User: I have a 71-residue minibinder and its target, a TonB C-terminal domain-containing protein from Flavobacterium.

Target: MASCQKENKKPAIVNPPLKVEKKSPEKTALEYKVDENDKEIYNSPLVDSLPKYSGGMDKFHVFLKKNYVAPKEAVKNEAYGGVFVNFVIEKDGSLSDIKVLRDFGYKSGEELVRVLKLSPNWKPAIKDGYRVRCLYSVPFYVQ

Starting design: LQEEIDKLRRMANYYEAIGSSSLDKLSAGFQVAVQFYLKHKDELTEEQDRQAISVIYQFAGLVMKAAAREN

The two are predicted to dock like this:
């Protein structure tokens, strides 16, 4: 009958739930680090925080609708359709490498590119505490 | 590759059927469909190419419908 019980190991339970929140307010995306050697363009599932238009994607679509001017020849010919674009959200939130994937003619894609170049900076993607480049794709239907 | 196209179609059909998915989820679906197509287009049969494009258009319609509701 070894009296192991006399070795009073401090029961860990003696301390209350640990509350280790000592933090300052959450940092903005621009306070995250940048690794200038990381040239990779990440797909959205690979990042920890998605890029976002300020105010959300609903506001982004409002911005597109407000600024897009249907090409006059498309209107004259009663042509409508979808314009699909792919672009990069850079580490500073700017849009780059804007590529038209499809349009319906009449320079409808070029007009969307013009509008996208008017975009304010987005919140960039975050991965592992770093701001990273991230792909984004958008459809837009011209009514 | 056919199995992936079928999965994407099922996802788009699901979102269309429930009719209330967020713009963020629908936009993510559109991105996945586009990225699949761009990655594999040189490996697709002519029929698979049409199917993949059709799925992309389906997601695009869902995104635009959701965006219109938030107008």
């Amino acid at each position: 009958m070894a009296s192991c019980q006399k070795e009073n190991k401090k029961p860990a339970i003696v301390n209350p739930p640990l509350k280790v929140e000592k933090k300052s307010p959450e940092k903005t995306a621009l306070e995250y680090k940048v690794d200038e050697n990381d040239k990779e363009i990440y797909n959205s599932p690979l990042v920890d925080s998605l890029p976002k238009y300020s105010g959300g994607m609903d506001k982004f679509h409002v911005f597109l609708k407000k600024n897009y001017v249907a090409p006059k020849e498309a209107v004259k010919n009663e042509a409508y359709g979808g314009v699909f674009v792919n672009f990069v959200i850079e580490k500073d939130g700017s849009l780059s490498d804007i590529k038209v994937l499809r349009d319906f003619g009449y320079k409808s894609g070029e007009e969307l590119v013009r509008v996208l170049k008017l975009s304010p900076n987005w919140k960039p993607a975050i991965k592992d505490g770093y701001r990273v480049r991230c792909l984004y794709s958008v459809p837009f239907y011209v009514q | 590759l056919q199995e992936e196209i079928d999965k994407l179609r099922r996802m788009a059909n699901y979102y269309e059927a429930i009719g209330s998915s967020s713009l963020d989820k629908l936009s993510a679906g559109f991105q996945v469909a586009v990225q699949f197509y761009l990655k594999h287009k040189d490996e697709l049969t002519e029929e698979q190419d049409r199917q993949a494009i059709s799925v992309i258009y389906q997601f695009a319609g869902l995104v635009m419908k959701a965006a219109a509701r938030e107008n």

How does the binder sit?

Advisor: Its second and third helices lie across the target's strands. Binder Phe30, Ile56, Tyr57, Ala60, Val63 and Met64 cover a largely hydrophobic patch around target Phe84 and Pro139. Binder Leu23 and Ala67 rest against a target helix, and binder Asp24 forms a salt bridge with target Lys52. All structures and outcomes here are computed predictions, with no experimental measurement behind them.

User: What does D24I/L38G/A60Q do?

Advisor: This variant ranks far worse than the start, which remains the parent sequence. In the parent, binder Asp24 pairs with target Lys52, Leu38 touches target Leu101, and Ala60 fits against target Phe84, Pro139 and Tyr141. The variant cannot be placed reliably. A lost charge pair, a helix loosened by glycine or crowding by glutamine could each be responsible.

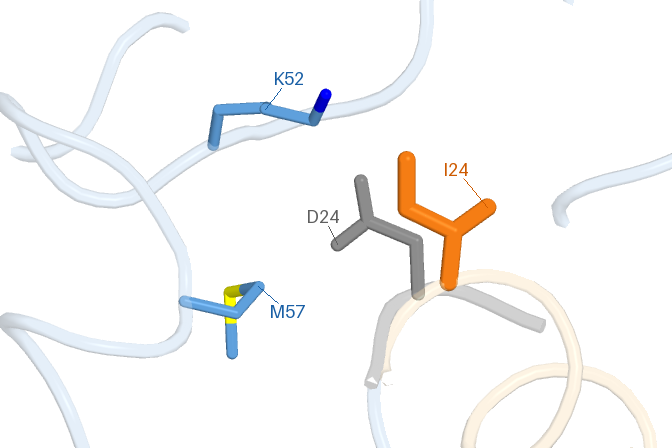
D24I on the parent's pose near target Lys52 and Met57, with the old side chain gray, the new one orange and target residues blue. In every panel, a dashed line is a polar contact in that particular model; the text goes by what most predictions agree on, which may be fewer bonds.

User: And M64F?

Advisor: It ranks far better and becomes the parent sequence. On binder helix 3, Phe64 keeps methionine's contacts with target Pro139, Phe140 and Tyr141 and also reaches Gly82. A flat ring plausibly fills the space beside that glycine more completely. The binder shifts too, bringing its Ser27 onto target Met57 and its Gln35 onto target Leu135, while its Ala60 leaves target Tyr141.

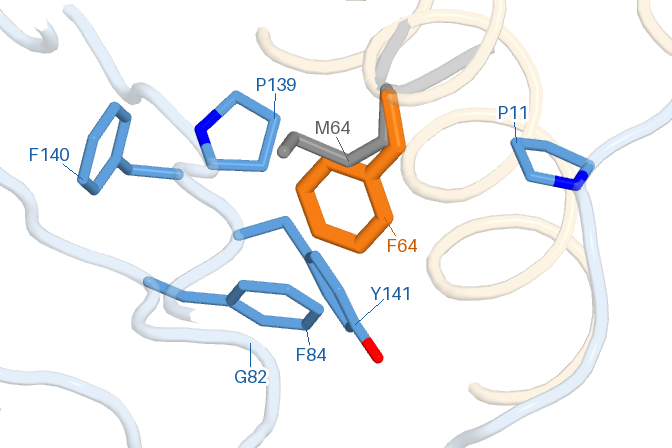
M64F on the new pose, with target Pro11, Gly82, Phe84, Pro139, Phe140 and Tyr141.

User: How does I18T fare?

Advisor: It ranks worse, so Ile18 stays. Neither residue at this helix 1 position holds a steady contact with the target, and although the pose moves, the contacts do not explain the drop.

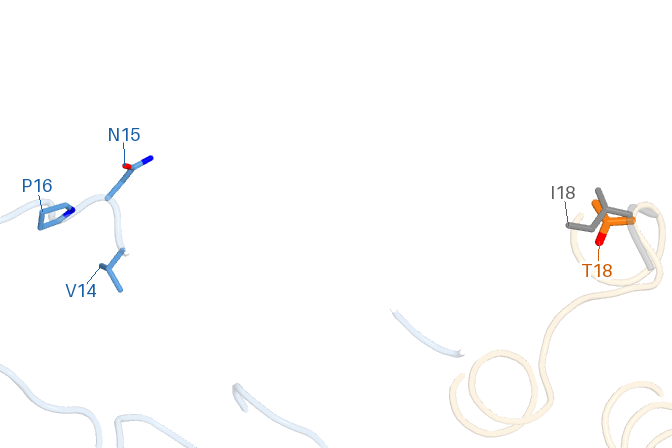
I18T, with target Val14, Asn15 and Pro16.

User: What about R69I?

Advisor: The ranking is about the same, and the substitution is not kept. Position 69, late in binder helix 3, has no lasting target partner as arginine or isoleucine. A shift in pose brings binder Gln35 against target Asn43, without evident benefit.

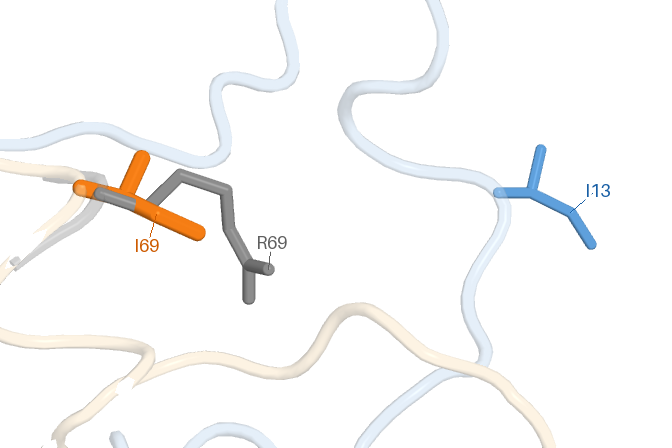
R69I, with target Ile13.

User: What happens with A17L?

Advisor: It ranks level with the parent sequence, which stands. The larger side chain on binder helix 1 engages the target no more than alanine does. The binder moves and its Gln35 gains a hydrogen bond to target Ser44, but the ranking does not follow.

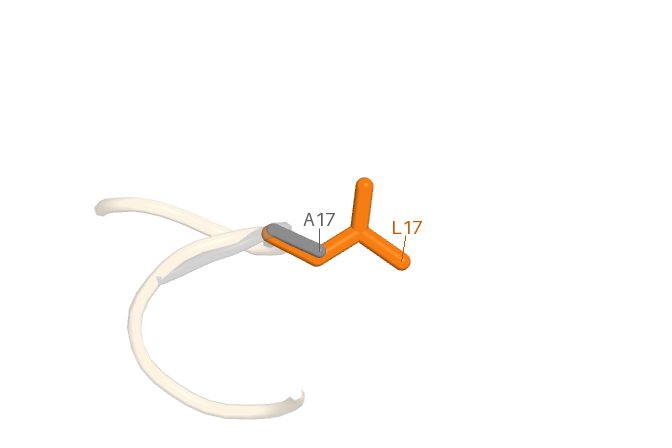
A17L on the new pose, with no target residue near enough to draw.

User: And L23K?

Advisor: This ranks far worse and is dropped. Leu23, on binder helix 2, nestles against Met57, Asp58 and His61 of the target helix, whereas lysine yields no dependable pose. Target Asp58 might seem to invite a positive charge, but the result suggests that this site needs leucine's branched, nonpolar surface.

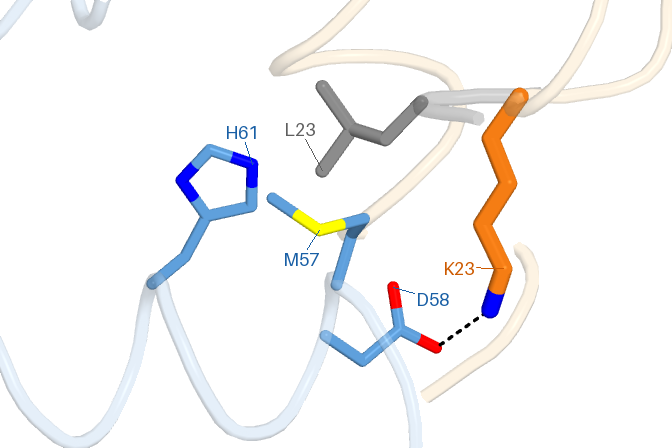
L23K, with target Met57, Asp58 and His61.

User: How does N13G/Y14F/F30R compare?

Advisor: It ranks far worse, leaving the parent sequence unchanged. Binder Asn13 and Tyr14, on helix 1, have no steady target partners, while Phe30, on helix 2, lies over target Phe84, Ser137, Val138 and Pro139. No convincing complex is predicted for the variant. Putting a charge in that hydrophobic patch is the likeliest cause, though the substitutions are not separated and glycine could also weaken helix 1.

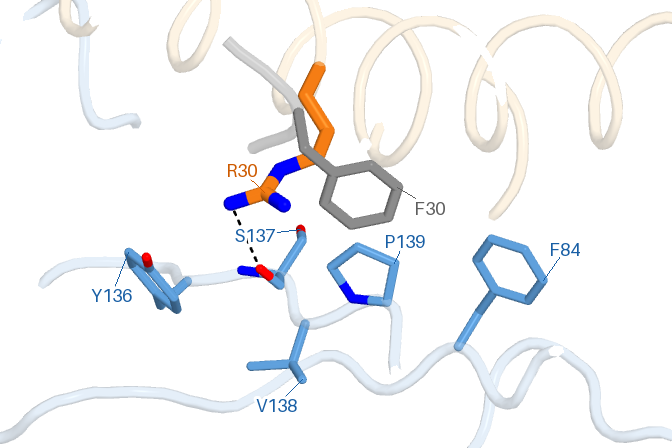
F30R, with target Phe84 and Tyr136 through Pro139.

User: What does R50M do?

Advisor: The rank hardly changes, and Arg50 is retained. The pose adjusts, but neither side chain at this helix 3 position consistently meets the target, which may be why removing the charge matters little.

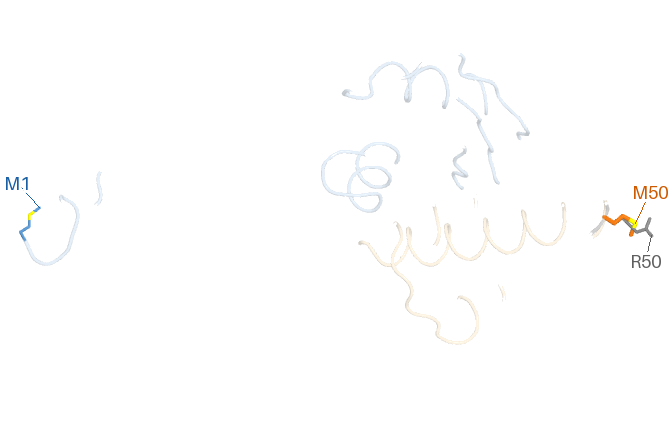
R50M, with target Met1.

User: And Q31A?

Advisor: It ranks better and joins M64F in the parent sequence. Gln31, on binder helix 2, hydrogen-bonds to target Ser44 and leans on Tyr136 and Ser137. Alanine gives up the bond but keeps the packing. As the binder resettles, its Gln35 bonds to target Ser44, its Val32 meets target Pro45, and its Asp24 presses against target Lys52. A shorter side chain may let this helix seat more comfortably.

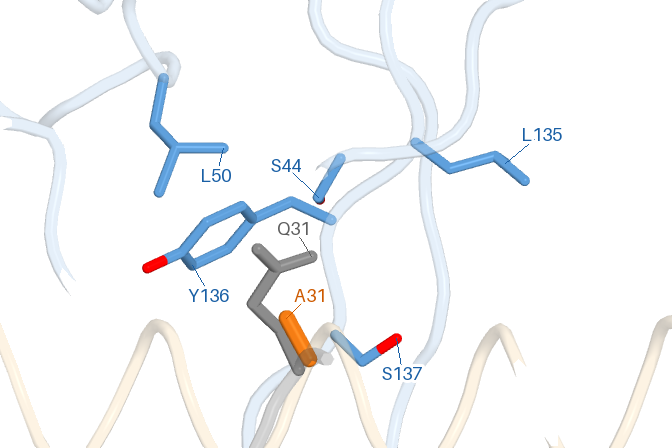
Q31A, with target Ser44, Leu50, Leu135, Tyr136 and Ser137.

User: What about S21T?

Advisor: It ranks about the same and is not adopted here. Ser21, in the loop before binder helix 2, makes no steady target contact, and threonine only grazes target Asp58.

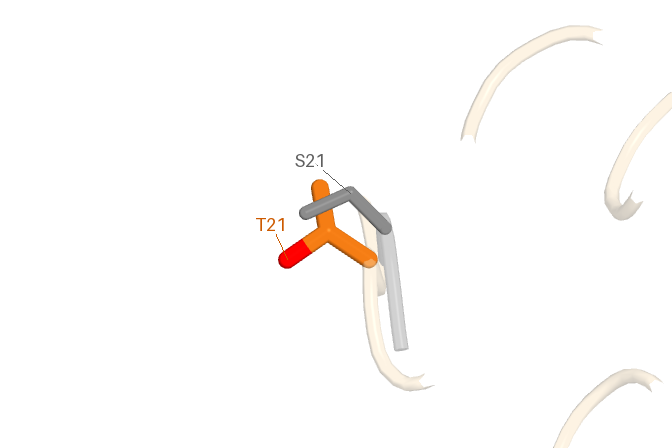
S21T, with no target residue close enough to show.

User: How does A31N fare?

Advisor: The two rank alike, so Ala31 stays. Asparagine still touches target Tyr136 and hydrogen-bonds to Ser44 and the Ser137 backbone, while binder Gln35 gains bonds to target Asn86 and Ser137. However, binder Asp24 loses its salt bridge and packing with target Lys52, and binder Val32 leaves target Pro45. The gains and losses may cancel.

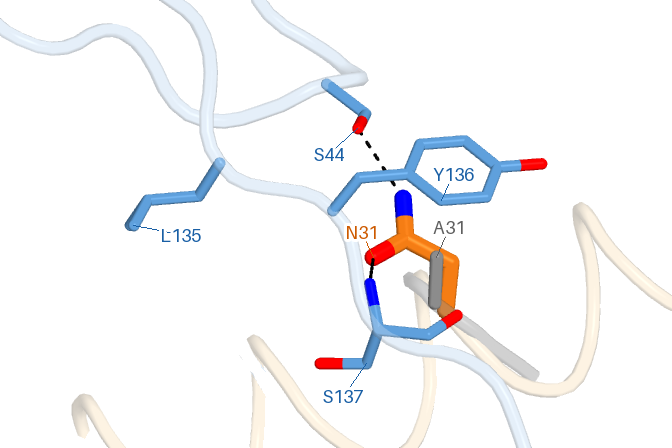
A31N, with target Ser44, Leu135, Tyr136 and Ser137.

User: And A28T?

Advisor: There is no real change in rank, and the parent sequence stands. Ala28, on binder helix 2, just brushes target Leu50 and Tyr136. Threonine sits more firmly on Leu50, but packing is lost between binder Asp24 and target Lys52 and between binder Gln35 and target Ser44, perhaps offsetting that gain.

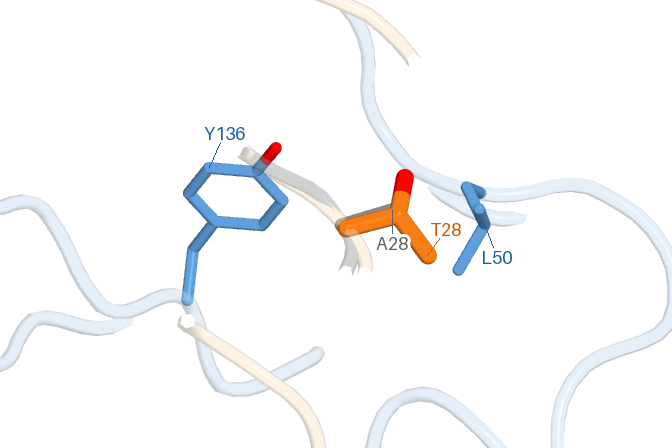
A28T on the new pose, with target Leu50 and Tyr136.

User: What happens with F30I/V34S/Q35N?

Advisor: The variant ranks far worse and is discarded. Along binder helix 2 in the parent, Phe30 covers the patch at target Phe84 and Pro139, Val34 touches target Ser137, and Gln35 meets target Asn43 and hydrogen-bonds to Ser44 and Leu135. With all three side chains shortened, no trustworthy pose emerges. Losing the ring is a plausible cause, but no substitution can be blamed alone.

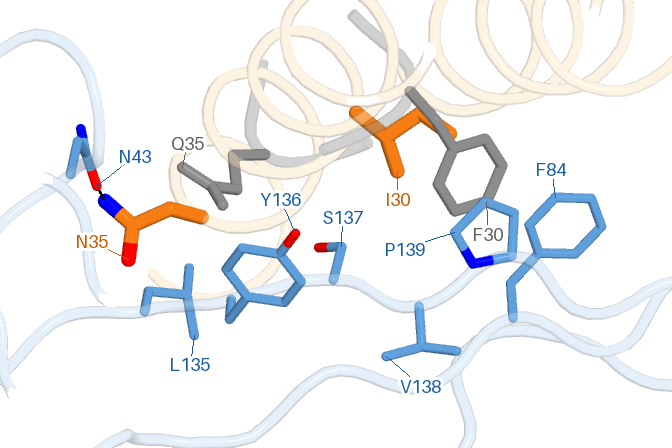
Q35N and F30I, with target Asn43, Phe84 and Leu135 through Pro139.

User: How does S21T/E46P/E70L compare?

Advisor: It ranks better, and all three substitutions enter the parent sequence. Glu70, in the binder's tail, sits against target Asp58, a like charge. Leucine keeps that packing without the repulsion, reaches target Val62, and hydrogen-bonds through its backbone to target Lys65. Binder positions 21 and 46 have no steady target contact before or after, and binder Asp24 loses its packing against target Lys52. Since S21T alone is neutral, E70L is the likeliest contributor, though an effect of Pro46 on helix 3 cannot be excluded.

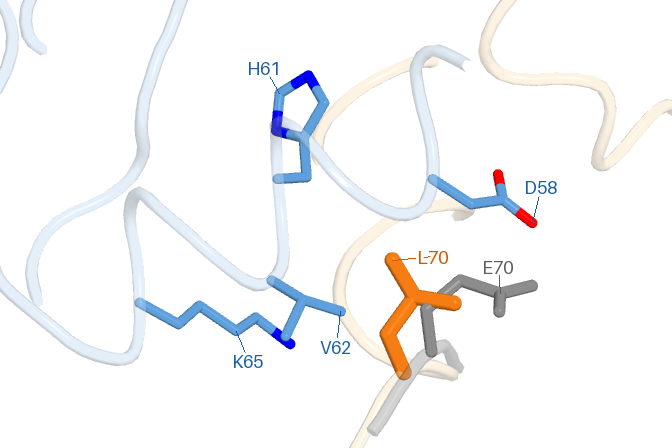
E70L, with target Asp58, His61, Val62 and Lys65.

User: What about E4Y/V32A/Q35S?

Advisor: It ranks on a par with the parent sequence and is not carried forward. On binder helix 1, Tyr4 skims target Pro45, where glutamate has no steady contact. On helix 2, Ala32 trades valine's packing against Pro45 for a light touch on target Ser44 and Pro45. Binder Ser35 keeps only target Asn43, losing glutamine's hydrogen bonds. Elsewhere, binder Tyr57 settles against target Arg102, and binder Ala31 leaves target Ser137. The Gln35 bonds thus appear dispensable, at least in this combination.

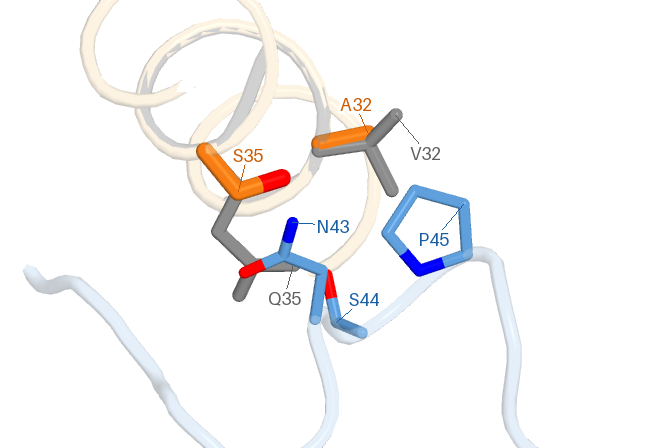
Q35S and V32A on the new pose, with target Asn43, Ser44 and Pro45.

User: And F64Y?

Advisor: The rank is essentially unchanged, so Phe64 remains. Tyrosine holds target Pro139, Phe140 and Tyr141 but loses Gly82, while binder Leu38 picks up target Leu101. Either aromatic ring seems to suit the site, with no evident gain from the hydroxyl.

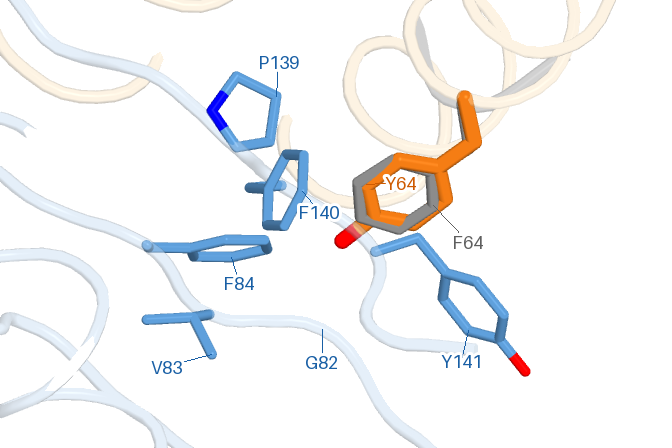
F64Y, with target Gly82 through Phe84 and Pro139 through Tyr141.

User: What does V63I do?

Advisor: It ranks neither better nor worse, and Val63 is kept. Both side chains reach from binder helix 3 to target Pro139, so the extra carbon finds no new partner. Binder Ala31 also loses touch with target Ser137.

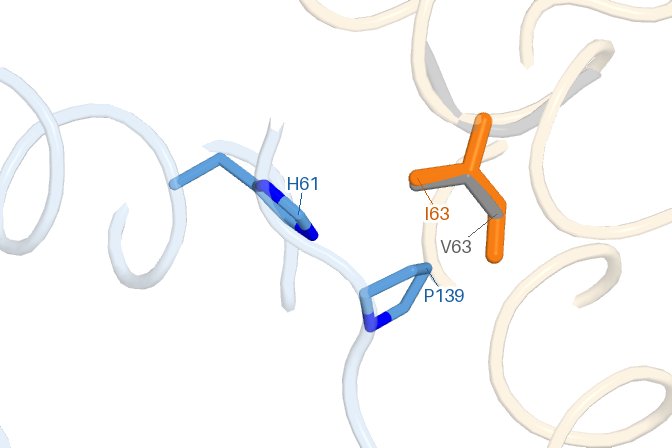
V63I on the new pose, with target His61 and Pro139.

User: Which design is best overall?

Advisor: The one carrying S21T/Q31A/E46P/M64F/E70L, which ranks far better than the start and has a confidently predicted interface.

Final design: LQEEIDKLRRMANYYEAIGSTSLDKLSAGFAVAVQFYLKHKDELTPEQDRQAISVIYQFAGLVFKAAARLN

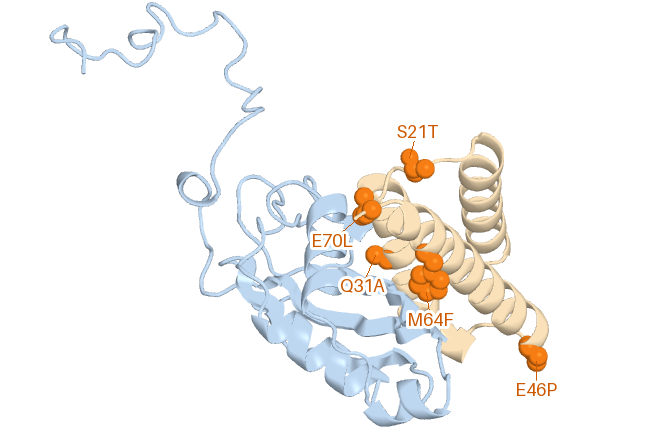
The final complex, with the target pale blue, the binder pale orange and side chains that differ from the start as orange spheres.

User: What does this target want from a binder?

Advisor: The predictions favor nonpolar cover over target Phe84 and Pro139 through Tyr141. That means an aromatic ring at binder position 64 and valine or isoleucine at 63. Binder Phe30 and a small Ala60 probably matter too, although they change only alongside other residues, and Ile56 and Tyr57 complete the patch without being varied.

Against the target helix, the predictions favor leucine at binder position 23 and, less certainly, leucine over glutamate at 70. Beside target Tyr136 and Ser137, binder position 31 does better as alanine or asparagine than as the longer glutamine. Binder Asp24 and Gln35 supply polar contacts, but variants that lose either set can hold their rank, and extra hydrogen bonds need not raise it.

The predictions argue against lysine at binder position 23, threonine at 18, and combinations that remove the Phe30 ring or enlarge Ala60. An acid facing target Asp58 is probably best avoided as well.